Scientist: The starting design is a 78-residue minibinder against a ferrous iron transporter FeoA-like domain-containing protein.

The target sequence is: MSGPHEKKGTKMEQGQTMTLRDVPVGERARVKKLSGEGAVKRHIMDMGITKGVEVFVRKVAPLGDPLEVTVRGYELSLRKSEAENVLVERIA

The starting binder is: MTEKEIERAKRMATFLRLQIKFGPGEEYKSEEGRKKAREIFREIVKKELGEEGVKLYDKYFEEYKNLPKEEVEKIFYQ

Predicted complex (target, then binder):
Amino acid sequence: MSGPHEKKGTKMEQGQTMTLRDVPVGERARVKKLSGEGAVKRHIMDMGITKGVEVFVRKVAPLGDPLEVTVRGYELSLRKSEAENVLVERIA
Amino acid sequence: MTEKEIERAKRMATFLRLQIKFGPGEEYKSEEGRKKAREIFREIVKKELGEEGVKLYDKYFEEYKNLPKEEVEKIFYQ
């Protein structure tokens, strides 16, 4: 199970674009960039999800939507469509 | 402050109201958790909108305290 190709629960690919939707439950990531159209991007920023912020994925509802995350010490719910517009880099 | 900055302060205040009342966070189940979340988000507002923005955010956050969910959503998603 924890063979050499399973590196600390990281399914990340160095240099690959990864969205918050793709971060496994129980993992942390850092926001690199917000994508999407102006209104969606604006609302994500108003949620406090901005470049450099650490996001922890606590759980995902059974249908894959919404995601429950911790941002800056508070919890919030994101729709899958919102999470797809948050580009991230895995931390550990 | 510009009209856009004022509107952003309103949206940020309504976002926190939505999270406190209707969000899934376990921290919102306690008064201490809600207070902590408010303080954390207030620092975000300060960074984005400055001290004047924080004053407006604080005002609207209290002003919107008892608005029904639909009304709070109208403000945030405008």

How does it sit?

Colleague: The binder's first helix sets Arg8, Arg11 and Met12 against target Asp46, and Phe15 against a hydrophobic patch. A binder loop follows the target strand around Glu75. The second helix covers target Gly48 and Arg72 through Tyr74, and the fourth reaches target His43. These structures and all the binding effects, however plausible, are computed rather than measured.

Scientist: Binder Phe15 rests on target Met47, Tyr74 and Leu76. Is binding gained or reduced with F15K?

Colleague: Neither; predicted binding is about unchanged, and the start remains the incumbent, our best design so far. The mutant cannot be placed reliably on the target, so contacts cannot explain why lysine is tolerated.

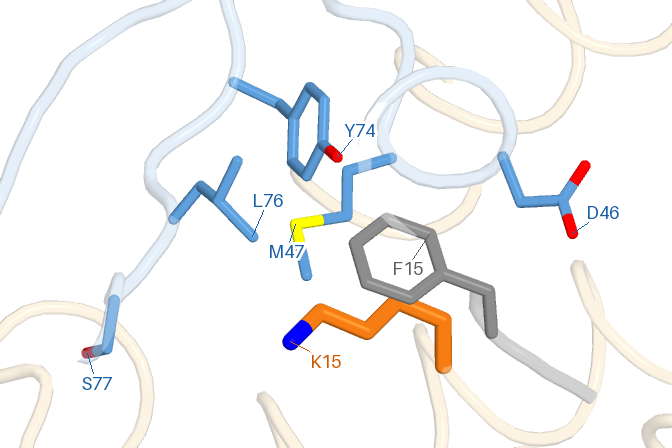
F15K is shown near target Met47, Tyr74 and Leu76, with the old side chain gray, the new one orange and target residues blue. Each close-up shows one of several predicted models, with close polar atoms joined by dashes; the text follows the consensus of the predictions, so the two can differ.

Scientist: Does F15Y, which adds a hydroxyl to that same ring, outperform the incumbent?

Colleague: No, they are predicted to perform alike, so phenylalanine stays. Tyrosine keeps target Met47 and Leu76 but loses Tyr74. Taken with the lysine result, this suggests that the position is fairly permissive.

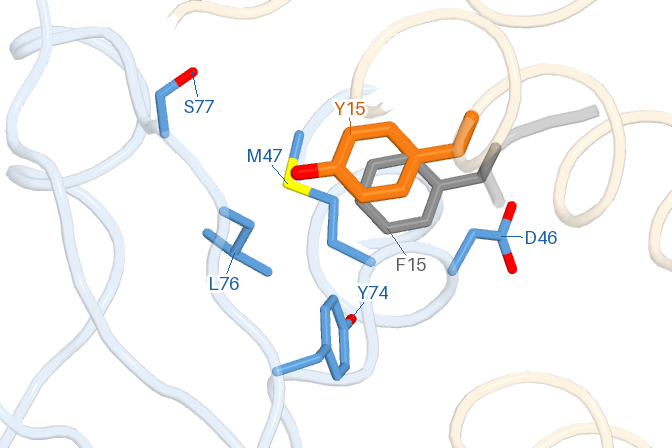
F15Y is shown with target Met47, Tyr74 and Leu76.

Scientist: Gly25, in the binder loop, only grazes target Glu75. Would G25F compromise the binder's hold?

Colleague: Unlikely; the predicted hold tightens greatly, and this mutant becomes the incumbent. The ring lies across target Glu68, Glu75, Leu76 and Ser77, probably burying strand surface that glycine leaves open. Even glutamates offer nonpolar carbons to lean on. Elsewhere, binder Glu27 gains target Glu75, binder Tyr77 gains target Arg79, and binder Phe76 trades target Asp46 for Met47.

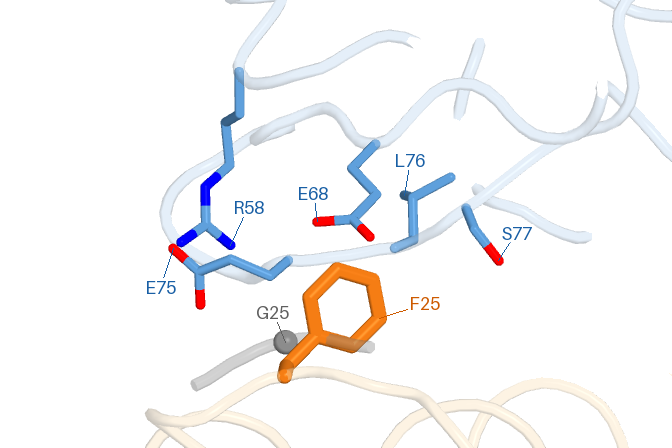
G25F is shown with target Glu68, Glu75, Leu76 and Ser77.

Scientist: Lys47, on the binder's second helix, sits near target Arg72, another positive charge. With K47E, does the binder become less sticky?

Colleague: No, it is predicted to become stickier, and K47E is carried forward. The glutamate forms a salt bridge with target Arg72, so the gain plausibly comes from replacing repulsion with attraction.

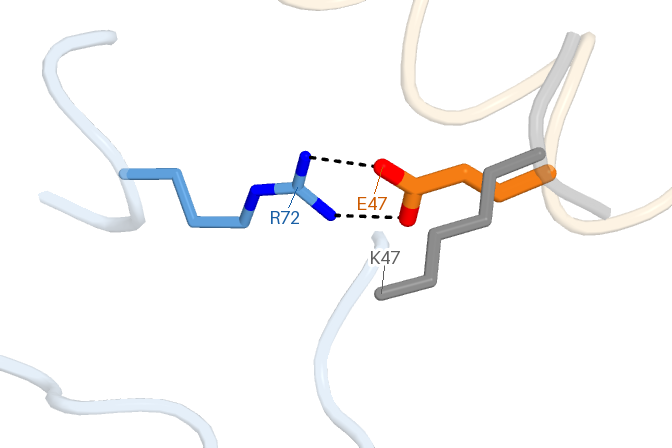
K47E is shown with target Arg72.

Scientist: On the same helix, binder Ile44 contacts target Gly48, Arg72 and Tyr74. What is the expected outcome of I44D?

Colleague: Predicted binding is greatly diminished, so the incumbent stands. There is no dependable pose to inspect, but a short, charged side chain may be costly to bury where isoleucine supplies nonpolar contact.

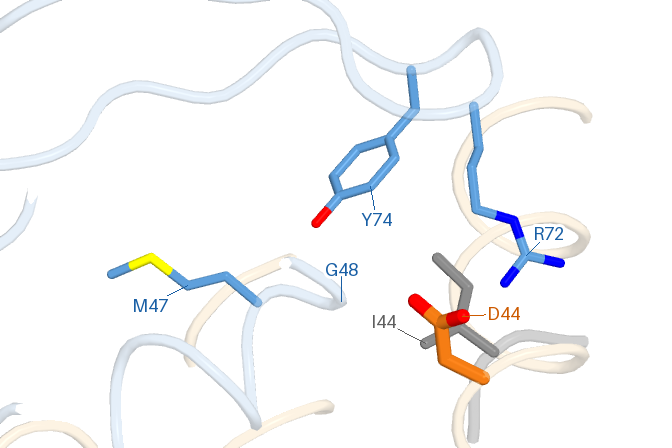
I44D is laid onto the earlier design's pose, beside target Gly48, Arg72 and Tyr74.

Scientist: Tyr28, in the binder loop, lies against target Glu75 and hydrogen-bonds to its backbone. Is binding gained or reduced with Y28E?

Colleague: Sharply reduced, in the prediction. Glutamate gives up those contacts for a salt bridge with target Lys59. Binder Phe25 leaves target Glu75 and Leu76 and picks up Lys59 and Val60, while binder Pro24 meets target Pro66. The tyrosine probably helps keep the loop aligned on the strand.

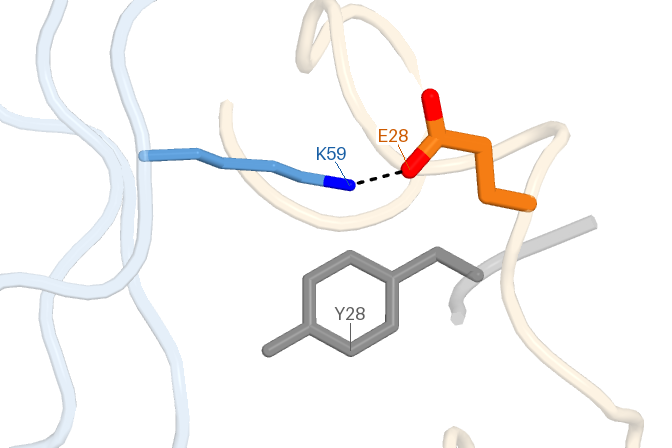
Y28E is shown with target Lys59, the old binder laid onto the new pose.

Scientist: Next door, binder Glu27 forms a salt bridge with target Arg58 but also touches the like-charged Glu75. Does E27Y outperform the incumbent?

Colleague: No, it is predicted to underperform by a wide margin. Tyrosine finds no lasting partner, and binder Leu16, Ile40 and Ile44 lose touch with target Tyr74, Arg72 and Gly48, respectively. The salt bridge seems to be worth more than any repulsion costs.

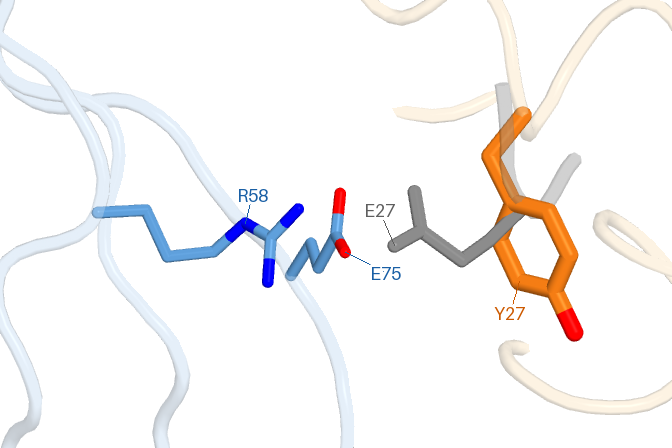
E27Y is shown with target Arg58 and Glu75.

Scientist: Ala37, on the binder's second helix, just brushes target Tyr74. Would A37S compromise the hold?

Colleague: Yes, the modelled hold weakens greatly. Serine brushes the same tyrosine, and binder Leu16 loses contact with it. A hydroxyl may be unwelcome beside that ring, but the contacts do not really explain so large a loss.

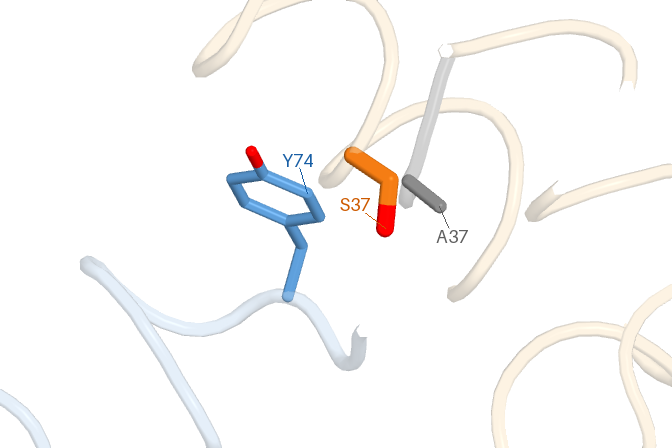
A37S is shown with target Tyr74.

Scientist: A turn along, binder Ile40 covers target Arg72, Gly73 and Tyr74. Does I40D make the binder less sticky?

Colleague: Yes, far less sticky by prediction. Aspartate only skims those residues, and new contacts from binder Phe76 to target Asp46 and from binder Gln78 to target Arg42 do not compensate. The short carboxylate probably sheds water without finding a good partner, despite the nearby arginine.

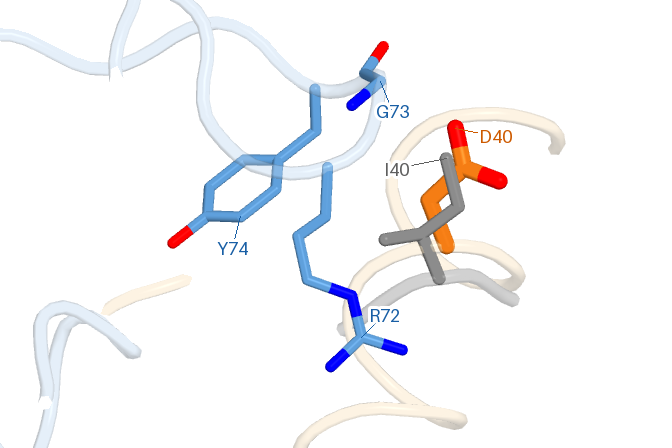
I40D is shown with target Arg72, Gly73 and Tyr74.

Scientist: Back at binder Ile44, against target Gly48, Arg72 and Tyr74, what is the expected outcome of I44Y?

Colleague: Improved binding is expected, and this becomes the incumbent. Tyrosine lies on target Gly48, Thr50 and Arg72 and hydrogen-bonds to the backbone of Met45, although both it and binder Leu16 come off target Tyr74. Unlike aspartate, it seems to preserve nonpolar bulk while reaching a polar partner.

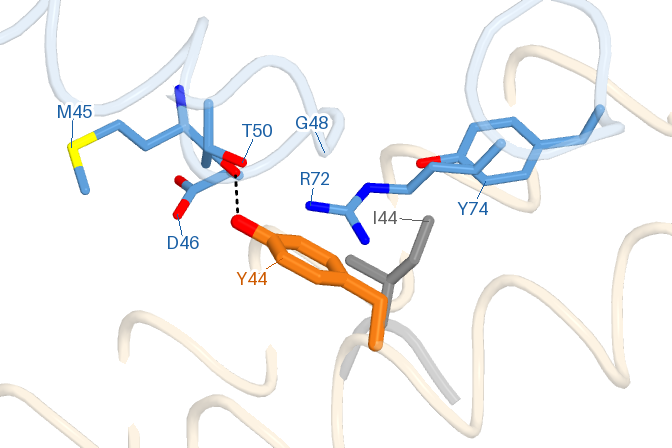
I44Y is shown with target Met45, Gly48, Thr50 and Arg72.

Scientist: Binder Tyr28 still bonds to the backbone of target Glu75. Is binding gained or reduced with Y28F?

Colleague: Predicted binding is greatly reduced. Without the hydroxyl, the hydrogen bond disappears and the ring hardly meets Glu75. Since glutamate also fares poorly, the position probably needs ring and hydroxyl together.

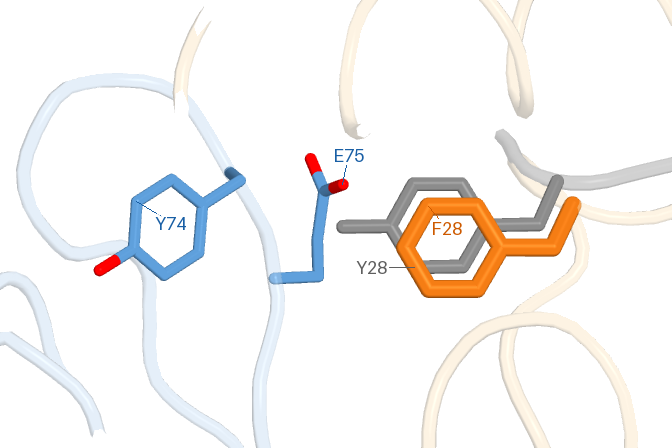
Y28F is shown with target Tyr74 and Glu75.

Scientist: Arg11, on the binder's first helix, forms a salt bridge with target Asp46 while pressing against the like-charged Arg42. Does R11N outperform the incumbent?

Colleague: No, it underperforms in the prediction. Asparagine hydrogen-bonds to target Asp46 but loses the salt bridge and the packing, which apparently matter more than relief from the neighboring positive charge.

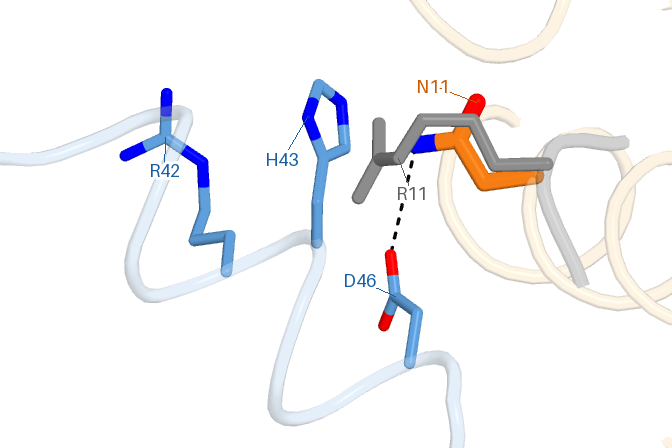
R11N is shown with target Arg42, His43 and Asp46.

Scientist: Binder Phe25 spans target Glu68, Glu75, Leu76 and Ser77. Would F25Y compromise the hold?

Colleague: Yes, the computed hold is much weaker. Yet tyrosine keeps most of the packing and adds hydrogen bonds to target Ser77 and to the backbone of Leu76 and Ser77. The contacts do not explain the loss; perhaps burying the hydroxyl costs more than those bonds return.

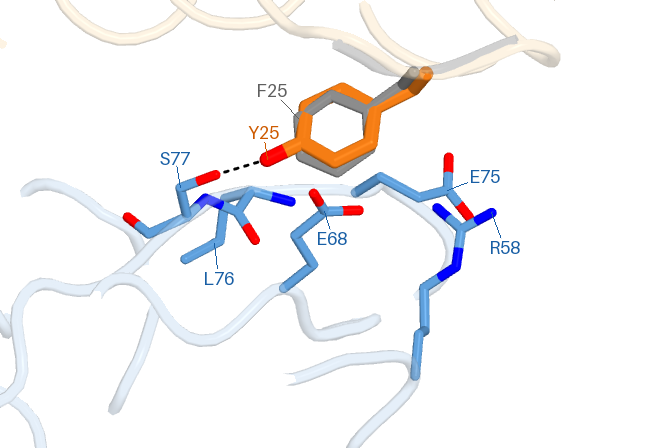
F25Y is shown with target Glu68, Glu75, Leu76 and Ser77.

Scientist: With F25K, putting a positive charge where that ring meets the target's glutamates, does the binder become less sticky?

Colleague: Yes, it is predicted to be much less sticky. Lysine settles on no target residue. Nearby acids do not guarantee a salt bridge, and this spot appears to favor nonpolar cover.

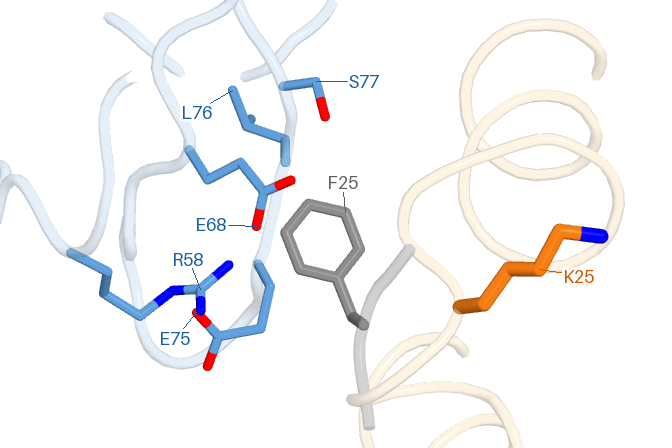
F25K is shown with target Arg58, Glu68 and Glu75.

Scientist: Binder Ile40 still sits on target Arg72, Gly73 and Tyr74. What is the expected outcome of I40K?

Colleague: Binding is expected to be about unchanged, and isoleucine stays. Lysine keeps only target Gly73. Its long carbon chain may provide some cover while holding the charge toward water, which aspartate is too short to do.

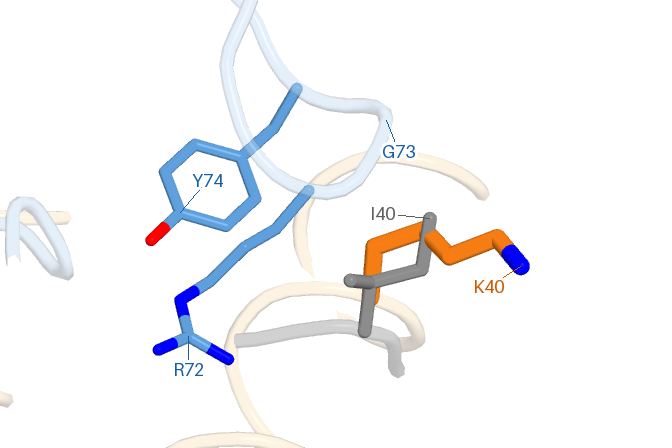
I40K is shown with target Arg72, Gly73 and Tyr74.

Scientist: Binder Ala37 has only that glancing contact with target Tyr74. Is binding gained or reduced with A37M?

Colleague: Reduced, by prediction, even though methionine makes fuller contact with Tyr74 and the backbone of binder Gln78 bonds to target Arg42. Those contacts leave the loss unexplained. Alongside serine, it suggests a place for something both small and nonpolar.

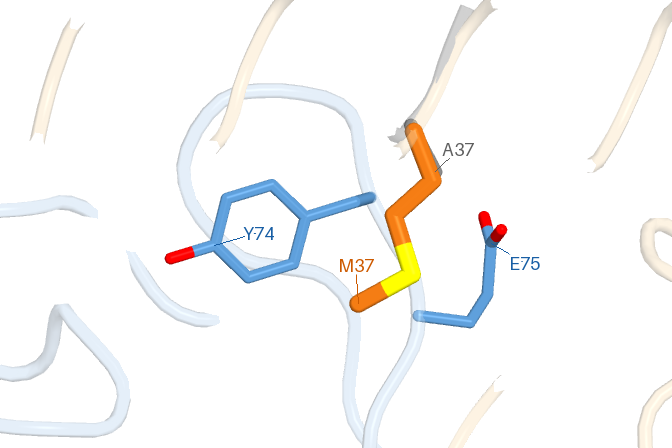
A37M is shown with target Tyr74 and Glu75.

Scientist: F25V shrinks the binder side chain lying over target Glu68, Glu75, Leu76 and Ser77. Does it outperform the incumbent?

Colleague: No, their predicted binding is similar, and phenylalanine stays. Valine keeps all but Ser77, which binder Pro24 picks up. Binder Glu27, Ile40 and Tyr44 stop resting on target Glu75, Arg72 and Thr50, respectively, at no evident cost. Nonpolar character seems to matter more here than an aromatic ring.

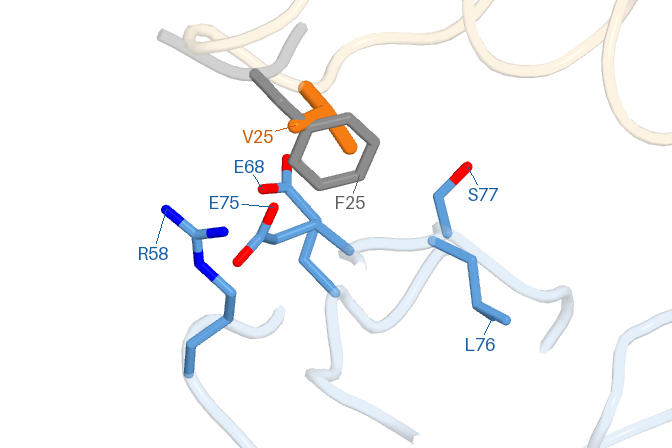
F25V is shown with target Glu68, Glu75, Leu76 and Ser77.

Scientist: Would F25D, replacing the ring on that same patch with an acid, compromise the hold?

Colleague: Yes, the predicted hold is far weaker. No trustworthy pose emerges, but aspartate would presumably remove the nonpolar cover and bring negative charge close to target Glu68 and Glu75.

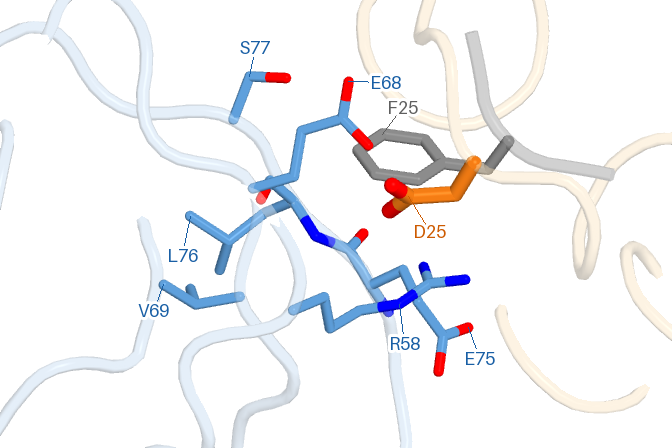
F25D is laid onto the earlier design's pose, beside target Glu68, Glu75 and Leu76.

Scientist: Which design comes out best overall?

Colleague: The one carrying G25F, K47E and I44Y. It is predicted to bind far better than the start, with a confidently modelled interface.

Its sequence is: MTEKEIERAKRMATFLRLQIKFGPFEEYKSEEGRKKAREIFREYVKEELGEEGVKLYDKYFEEYKNLPKEEVEKIFYQ

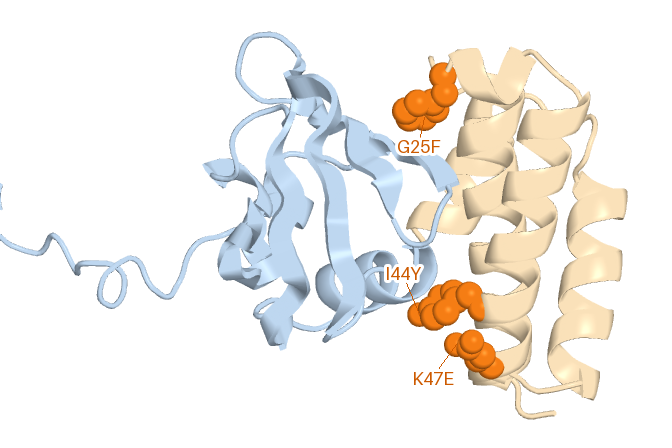
The whole final complex is shown with the target pale blue, the binder pale orange and the side chains that differ from the start as orange spheres.

Scientist: So what does this target want from a binder?

Colleague: Along the target strand around Glu75, the predictions favor a binder loop with nonpolar phenylalanine or valine at 25, glutamate at 27 to pair with target Arg58, and tyrosine at 28 to bond to the strand's backbone.

On the binder's second helix, they favor a small alanine at 37, isoleucine or lysine at 40, and tyrosine at 44 reaching the backbone of target Met45. Glutamate is preferred to lysine at 47, though its salt bridge is not evident in the final model, so removing repulsion may be what counts. On the first helix, arginine at 11 suits target Asp46, while 15 is more forgiving. Binder Phe76 and Tyr77 cover target His43, but no substitution tests them.

The predictions argue against glycine, tyrosine, lysine or aspartate at 25, aspartate at 40 or 44, and serine or methionine at 37. They also disfavor giving up the salt bridges at 11 and 27 or the hydroxyl at 28.